# Substitutions in an antibody Fv against a DUF6894 protein

## The starting design

The starting design is an antibody Fv modelled against a DUF6894 domain-containing protein from Nitrobacteraceae. All structures and binding outcomes here are computed predictions, not laboratory measurements.

Target: MQKFFFDMKDGVPHRDKVGIEFKTQSEAIDYCKEIVRHFRDESLRDDQDLEISVVNALGREVHRQFVHRQNDDGD

Starting Fv: VH: QVQLVQSGAEVKKPGASVKVSCKAFGYTFTDYAIHWVRQAPGQGLEWVGWIFLKFGPKNYAQKFQGRVTMTRDTSISTAYMELSRLRSDDTAVYYCARSRILMHSLKIWGQGTMVTVSS VL: DIQMTQSPSSVSASVGDRVTIACRASESFLNGFNWYQQRPGKAPQLLIYAASNLESGVPSRFSGSGSGTDFTLTINSLQPEDFATYYCQQGLGSSVTFGGGTKLEIK

In silico complex, binder last:
Amino acid sequence: MQKFFFDMKDGVPHRDKVGIEFKTQSEAIDYCKEIVRHFRDESLRDDQDLEISVVNALGREVHRQFVHRQNDDGD
Amino acid sequence: QVQLVQSGAEVKKPGASVKVSCKAFGYTFTDYAIHWVRQAPGQGLEWVGWIFLKFGPKNYAQKFQGRVTMTRDTSISTAYMELSRLRSDDTAVYYCARSRILMHSLKIWGQGTMVTVSS
Amino acid sequence: DIQMTQSPSSVSASVGDRVTIACRASESFLNGFNWYQQRPGKAPQLLIYAASNLESGVPSRFSGSGSGTDFTLTINSLQPEDFATYYCQQGLGSSVTFGGGTKLEIK
């Protein structure tokens, strides 16, 4: 089990001080993708640039994703 | 319609364990997290933990670390909370509730399960 | 380790009154802030999510406001069914915290 932290930023950073245990880094990244999917289902009033960072126990960012911006802009 | 139905009331002695079930109806079970929230008689709400049902990441309140286990059986759309080494101050109504992940708003609640711990 | 301080712990009011309940978080968080109503003998019900959004079916006399660390629930023109206990809840991230509750009693 490895612990990963899910930091958020929408102009003001919010650090995840608790973290979540996963069997693999790949599962932690998949969880981030599920967060993004769920945010899109509920309208947030704040920042179009909301971003989630997946950080490992050594403080290293292993994944980063915008909640509302698509990396490919397929529309 | 979306509904959570919990197992019936339990009476236990100190030192025993209890396992409460929470069966989901009317939605895709694995898309959401299930929280467990307890309420001792006359007291406020106390969060116990959550489990995300798709692949099982979970988090427990520090107070319950080492005594609580949350699991799920996706084949029957059921989440479970097991609390071990019971004490009299574990006497409470235990609720399950569904939320979205990360931004936990608890829209759908089970009916509650009374767990009584007495000698 | 977010702490939630809810005040007052109880309030007595009359039908038709305006009541405001406050909740303060020990840390600032995005919009993962919610309000619940609990009537005696019942499970809690979500009233307001993301600080200010009324849950479907909740009467318009309920409103939520605030940001950062300070949030309020306001009930305008109190009705008999509004005498209940109210909880704030922080739900951002990996853990959840409830406020201590505010019992709204008939005067």

HC and LC mark the antibody's heavy and light chains, each numbered sequentially.

The HC loops lie across a target helix. In CDR-H2, HC Phe52, Phe55 and Pro57 surround target Tyr31, while in CDR-H3, HC Ile101, Leu102 and Met103 cover a hydrophobic patch that includes target Met8, Ile35 and Phe39. HC Asp31, Lys54 and Arg100 form salt bridges along the helix. The LC meets target Met8 and the stretch from Asp10 to Ile20.

Each step modifies the parent, the best design so far, and is judged against it.

## Step 1: HC Asp31 to Trp and HC Arg100 to His

HC Asp31 forms a salt bridge with target Arg37 and a backbone hydrogen bond to target His38. HC Arg100 lies against target His38 and pairs with target Glu42. Replacing both is computed to be unfavorable, so the parent stays. The variant cannot be placed reliably on the target. Removing two salt bridges may contribute, though the substitutions cannot be judged separately.

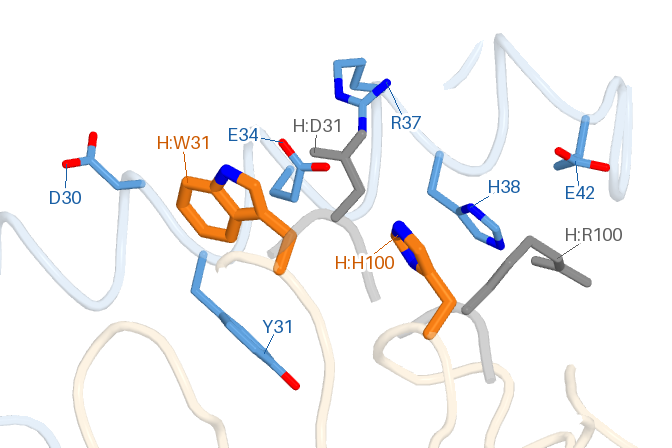
HC Asp31 to Trp and HC Arg100 to His, with old side chains gray, new ones orange, and target residues including Arg37, His38 and Glu42 blue. These views use one predicted model apiece and draw its polar contacts as dashes; only those that persist from model to model count as bonds in the text.

## Step 2: LC Leu30 to Ala

LC Leu30, in CDR-L1, rests against target Asp10. The alanine variant scores below the parent and is dropped. Its methyl group only grazes target Asp10 and His14, and HC Asn59 loses its hydrogen bond to the backbone of target Gly19. Alanine is probably too short to support this edge of the interface.

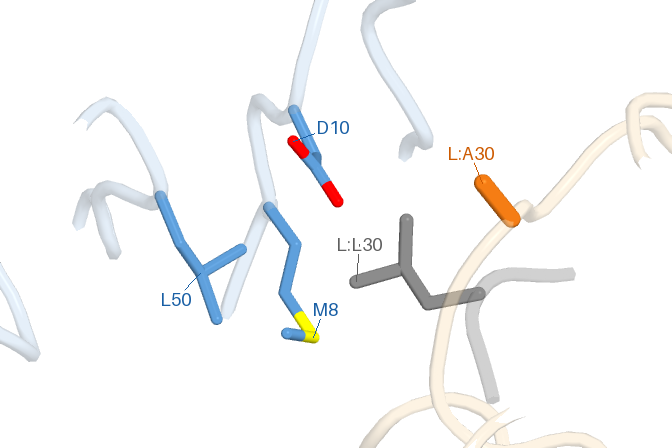
LC Leu30 to Ala beside target Met8, Asp10 and Leu50.

## Step 3: HC Phe55 to Lys and LC Leu30 to Met

HC Phe55 contacts target Phe22, Asp30 and Tyr31, and LC Leu30 contacts target Asp10. This pair is predicted to diminish binding sharply and is discarded. No dependable pose emerges. A charge in place of a ring among aromatic neighbors is plausibly costly, but the methionine may share the blame.

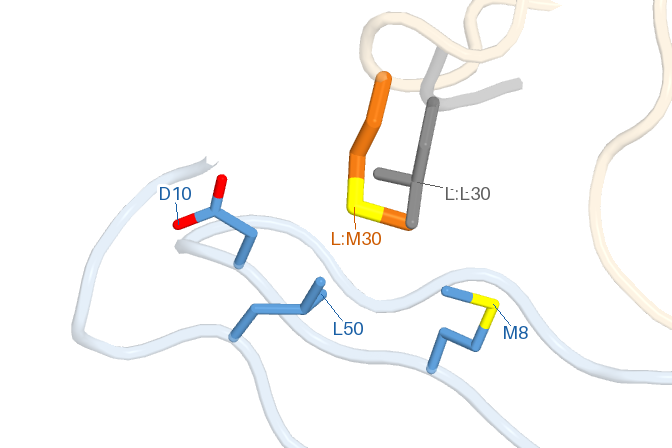
LC Leu30 to Met beside target Met8, Asp10 and Leu50.

## Step 4: LC Ser95 to Val

LC Ser95, in CDR-L3, hardly reaches target Val18. With valine, predicted affinity increases, and the variant becomes the parent. LC Val95 sits against target Val18, and LC Leu30 gains contact with target His14. A branched hydrocarbon likely suits the nonpolar valine opposite better than a small hydroxyl does.

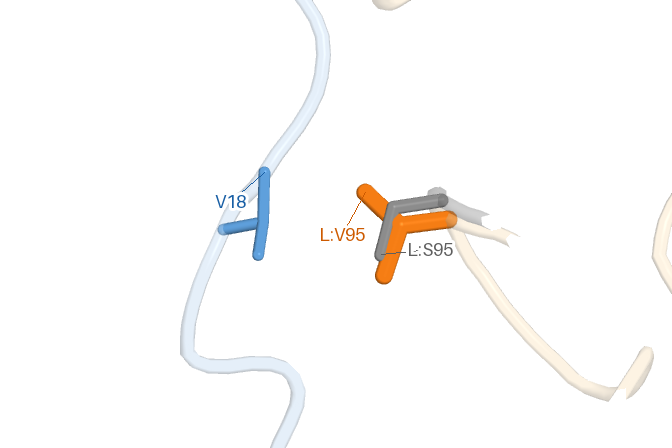
LC Ser95 to Val next to target Val18.

## Step 5: HC Pro57 to Leu and LC Phe29 to Gln

HC Pro57 nestles against target Phe22 and Tyr31, while LC Phe29 brushes target His14. The variant scores far below the parent, which is retained. Its placement is too uncertain to interpret. Losing proline's compact ring could disturb CDR-H2, although this step does not isolate that effect.

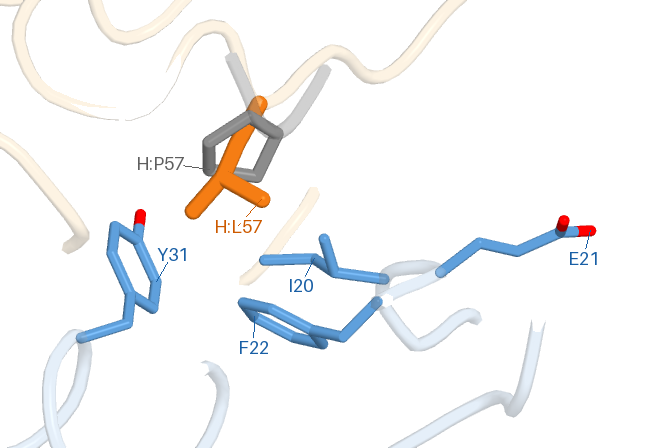
HC Pro57 to Leu near target Ile20, Phe22 and Tyr31.

## Step 6: HC Ile101 to Pro and LC Phe33 to Leu

HC Ile101 touches target Tyr31, Glu34, Ile35 and His38, whereas LC Phe33 has no consistent target contact. Together the substitutions are predicted to boost binding, and both are carried forward.

HC Pro101 keeps those contacts except target Glu34, and LC Leu33 still has no steady partner. HC Tyr32 now meets target His38, and the HC Leu102 backbone hydrogen-bonds to target Tyr31. Meanwhile, HC Pro57 loses target Tyr31 and HC Leu102 loses target Phe39. Proline may hold CDR-H3 in a useful shape, or leucine may adjust packing within the Fv; neither can be credited alone.

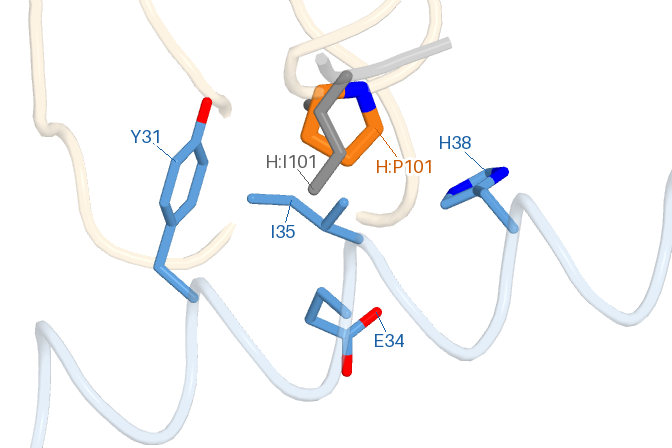
HC Ile101 to Pro among target Tyr31, Glu34, Ile35 and His38.

## Step 7: LC Phe29 to Tyr

LC Phe29 makes only glancing contact with target His14. Tyrosine leaves predicted affinity about unchanged and is not kept. The new ring lies against target Met8 and His14, but the extra contact brings no evident benefit.

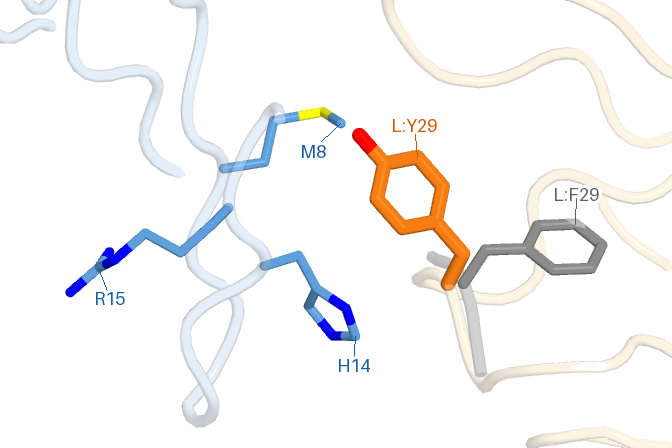
LC Phe29 to Tyr near target Met8, His14 and Arg15.

## Step 8: HC Pro57 to Phe

In this parent, HC Pro57 rests on target Phe22. Phenylalanine is computed to be strongly unfavorable and is rejected. The complex has no reliable arrangement. Since the new residue is also hydrophobic, the likely problem is its bulk or the loss of proline's backbone constraint.

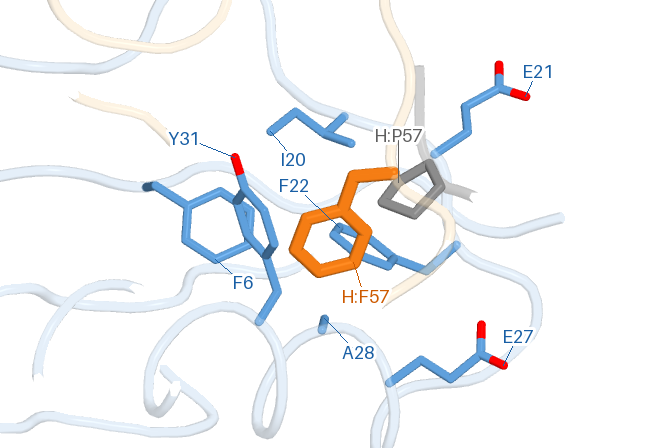
HC Pro57 to Phe, laid onto the earlier design's pose, near target Ile20, Phe22, Glu27 and Tyr31.

## Step 9: HC Phe52 to Met and HC Pro101 to Leu

HC Phe52 contacts target Tyr31 and Glu34, and HC Pro101 contacts target Tyr31, Ile35 and His38. Predicted affinity decreases greatly, so the parent stands.

HC Met52 keeps only target Tyr31, while HC Leu101 trades that residue for target Glu34. HC Arg100 no longer leans on target His38, and the backbone hydrogen bond from HC Leu102 disappears. Either substitution, or both, may loosen the fit around the helix.

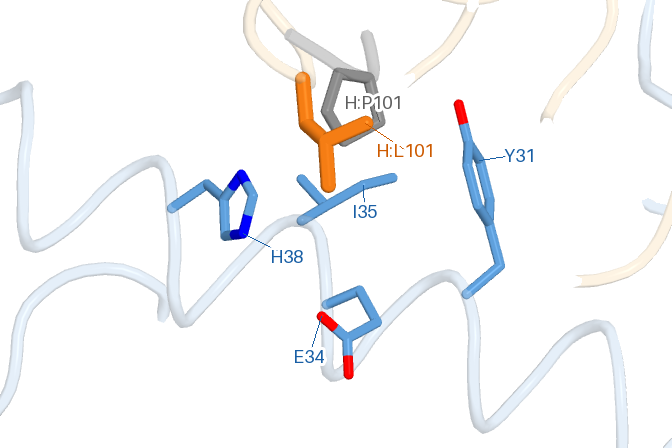
HC Pro101 to Leu among target Tyr31, Glu34, Ile35 and His38.

## Step 10: HC Pro57 to Asp

Here HC Pro57, lying against target Phe22, becomes a small acid. The variant scores far below the parent and is set aside. Again no trustworthy pose results. With both small and large replacements faring badly, proline's particular shape probably matters more than size alone.

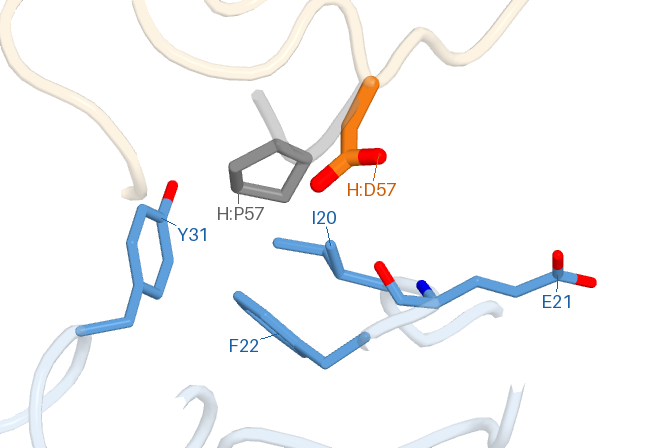
HC Pro57 to Asp near target Ile20, Glu21, Phe22 and Tyr31.

## Step 11: LC Asn31 to Tyr

LC Asn31, in CDR-L1, has no stable contact with the target. Tyrosine scores about level with the parent and is not adopted. It hydrogen-bonds to target Asp10 and touches target Asp47. HC Pro101 also reaches target Glu34, and LC Tyr49 reaches target Leu44. The cost of stripping water from acidic groups may offset these gains.

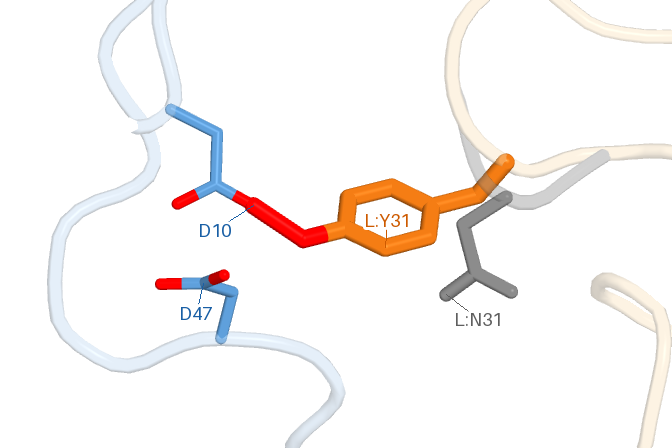
LC Asn31 to Tyr beside target Asp10 and Asp47.

## Step 12: HC Phe55 to Leu

HC Phe55 now lies over target Asp30 and Tyr31. Leucine is predicted to diminish binding, so phenylalanine stays. HC Leu55 touches the same residues, and HC Pro57 regains target Tyr31, but HC Leu102 loses its backbone hydrogen bond. A broad, flat ring probably covers this surface better than a branched chain.

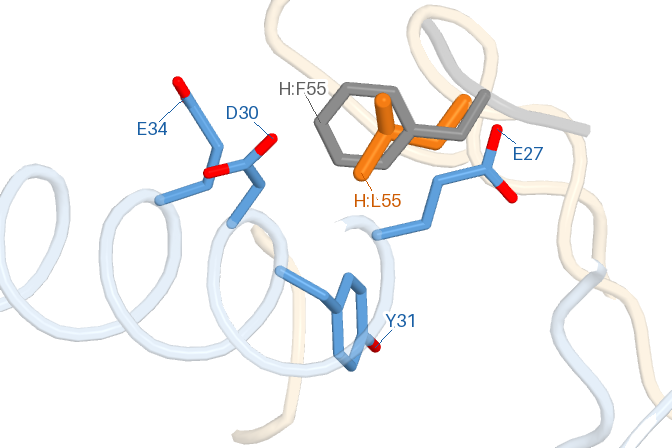
HC Phe55 to Leu near target Glu27, Asp30, Tyr31 and Glu34.

## Step 13: HC Leu102 to Met

HC Leu102 contacts target Met8 and Ile35, with its backbone hydrogen-bonded to target Tyr31. Methionine is computed to be favorable and gives the new parent.

HC Met102 keeps both nonpolar contacts and adds target Phe6, though the hydrogen bond is gone. Target His38 gains a hydrogen bond with HC Arg100 and contact with HC Met103. The longer, flexible side chain likely reaches deeper between the target's helix and strand.

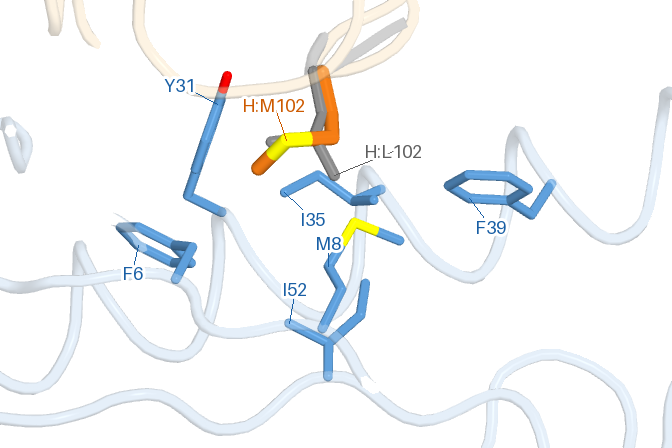
HC Leu102 to Met among target Phe6, Met8, Tyr31, Ile35 and Phe39.

## Step 14: LC Glu27 to Asp

LC Glu27, in CDR-L1, forms a salt bridge with target Lys17. Shortening it leaves predicted binding essentially unchanged, and the parent is kept. LC Asp27 scarcely reaches the lysine, which suggests that this bridge contributes little.

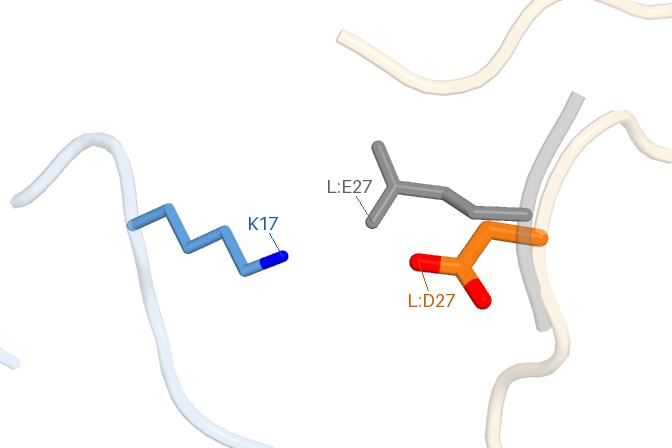
LC Glu27 to Asp next to target Lys17.

## Step 15: HC Asp31 to Thr and HC Arg100 to Asn

HC Asp31 now sits near the like-charged target Glu34, with a backbone hydrogen bond to target His38. HC Arg100 hydrogen-bonds to that histidine and pairs with target Glu42. The combination is computed to be roughly neutral and is not carried forward.

HC Thr31 keeps the backbone bond and contacts target Glu34, while HC Asn100 hydrogen-bonds to target His38 and Glu42. HC Lys54 is no longer close to target Arg37, but HC Phe55 loses target Tyr31 and HC Met103 loses target His38. Reduced repulsion and new hydrogen bonding may balance the lost bridge and packing.

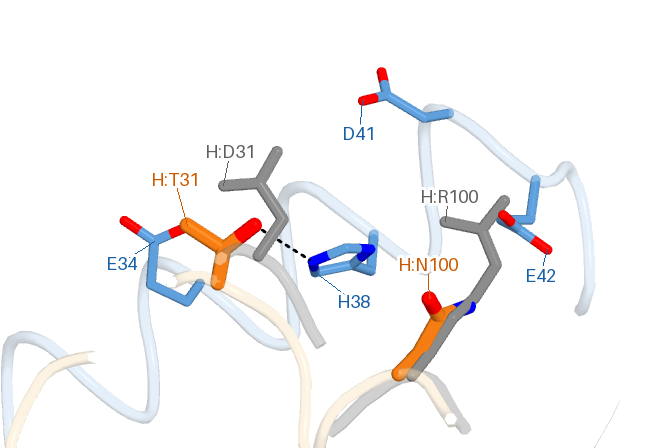
HC Asp31 to Thr and HC Arg100 to Asn near target Glu34, His38 and Glu42.

## Step 16: HC Pro57 to Glu and LC Glu27 to Asp

HC Pro57 contacts target Phe22 and Tyr31, and LC Glu27 pairs with target Lys17. Predicted affinity decreases steeply, and the parent remains.

HC Glu57 touches target Ile20 and Phe22 but brings its negative charge near target Glu27, and HC Phe55 loses target Tyr31. LC Asp27 keeps the salt bridge here and is neutral alone in step 14, so replacing the proline is the likely cause.

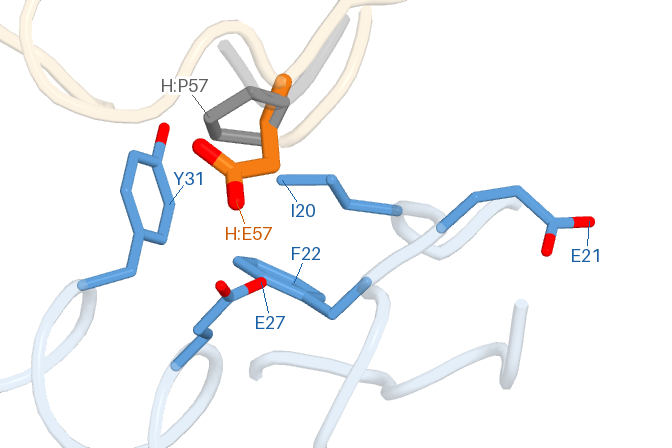
HC Pro57 to Glu near target Ile20, Phe22, Glu27 and Tyr31.

## The final design

The best design comes from step 13 and scores far above the start, with a confidently predicted interface. It carries HC Ile101 to Pro, HC Leu102 to Met, LC Phe33 to Leu and LC Ser95 to Val.

Final Fv: VH: QVQLVQSGAEVKKPGASVKVSCKAFGYTFTDYAIHWVRQAPGQGLEWVGWIFLKFGPKNYAQKFQGRVTMTRDTSISTAYMELSRLRSDDTAVYYCARSRPMMHSLKIWGQGTMVTVSS VL: DIQMTQSPSSVSASVGDRVTIACRASESFLNGLNWYQQRPGKAPQLLIYAASNLESGVPSRFSGSGSGTDFTLTINSLQPEDFATYYCQQGLGSVVTFGGGTKLEIK

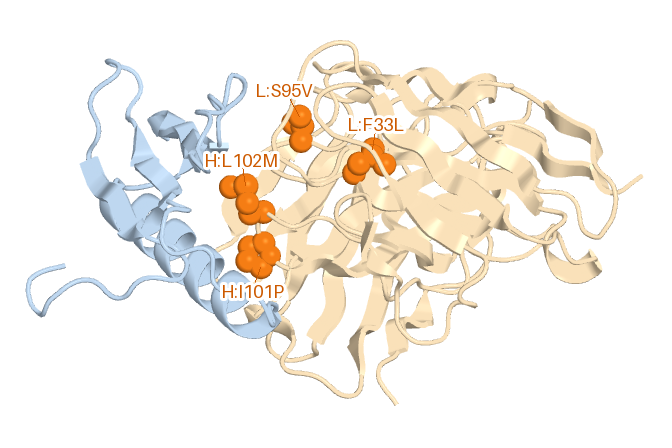
The final complex, with the target pale blue, the binder pale orange and side chains that differ from the start as orange spheres.

## What this target wants from a binder

The predictions favor closely fitted nonpolar side chains. Around target Phe22 and Tyr31, they prefer an aromatic ring at HC 55 and proline at HC 57. Methionine at HC 102 suits target Phe6, Met8 and Ile35, and valine at LC 95 suits target Val18. At LC 30, leucine is preferred to alanine. HC Phe52, HC Pro101 and LC Leu33 belong to the favored combination, though their evidence comes only from paired substitutions.

Polar positions appear more tolerant. LC 27 accepts either acid, and HC 31 and 100 together accept threonine and asparagine, which preserve hydrogen bonding. Extra contacts from tyrosine at LC 29 or 31 bring no clear predicted gain.

The predictions argue against replacing HC Pro57, removing the ring of HC Phe55, or combining tryptophan at HC 31 with histidine at HC 100.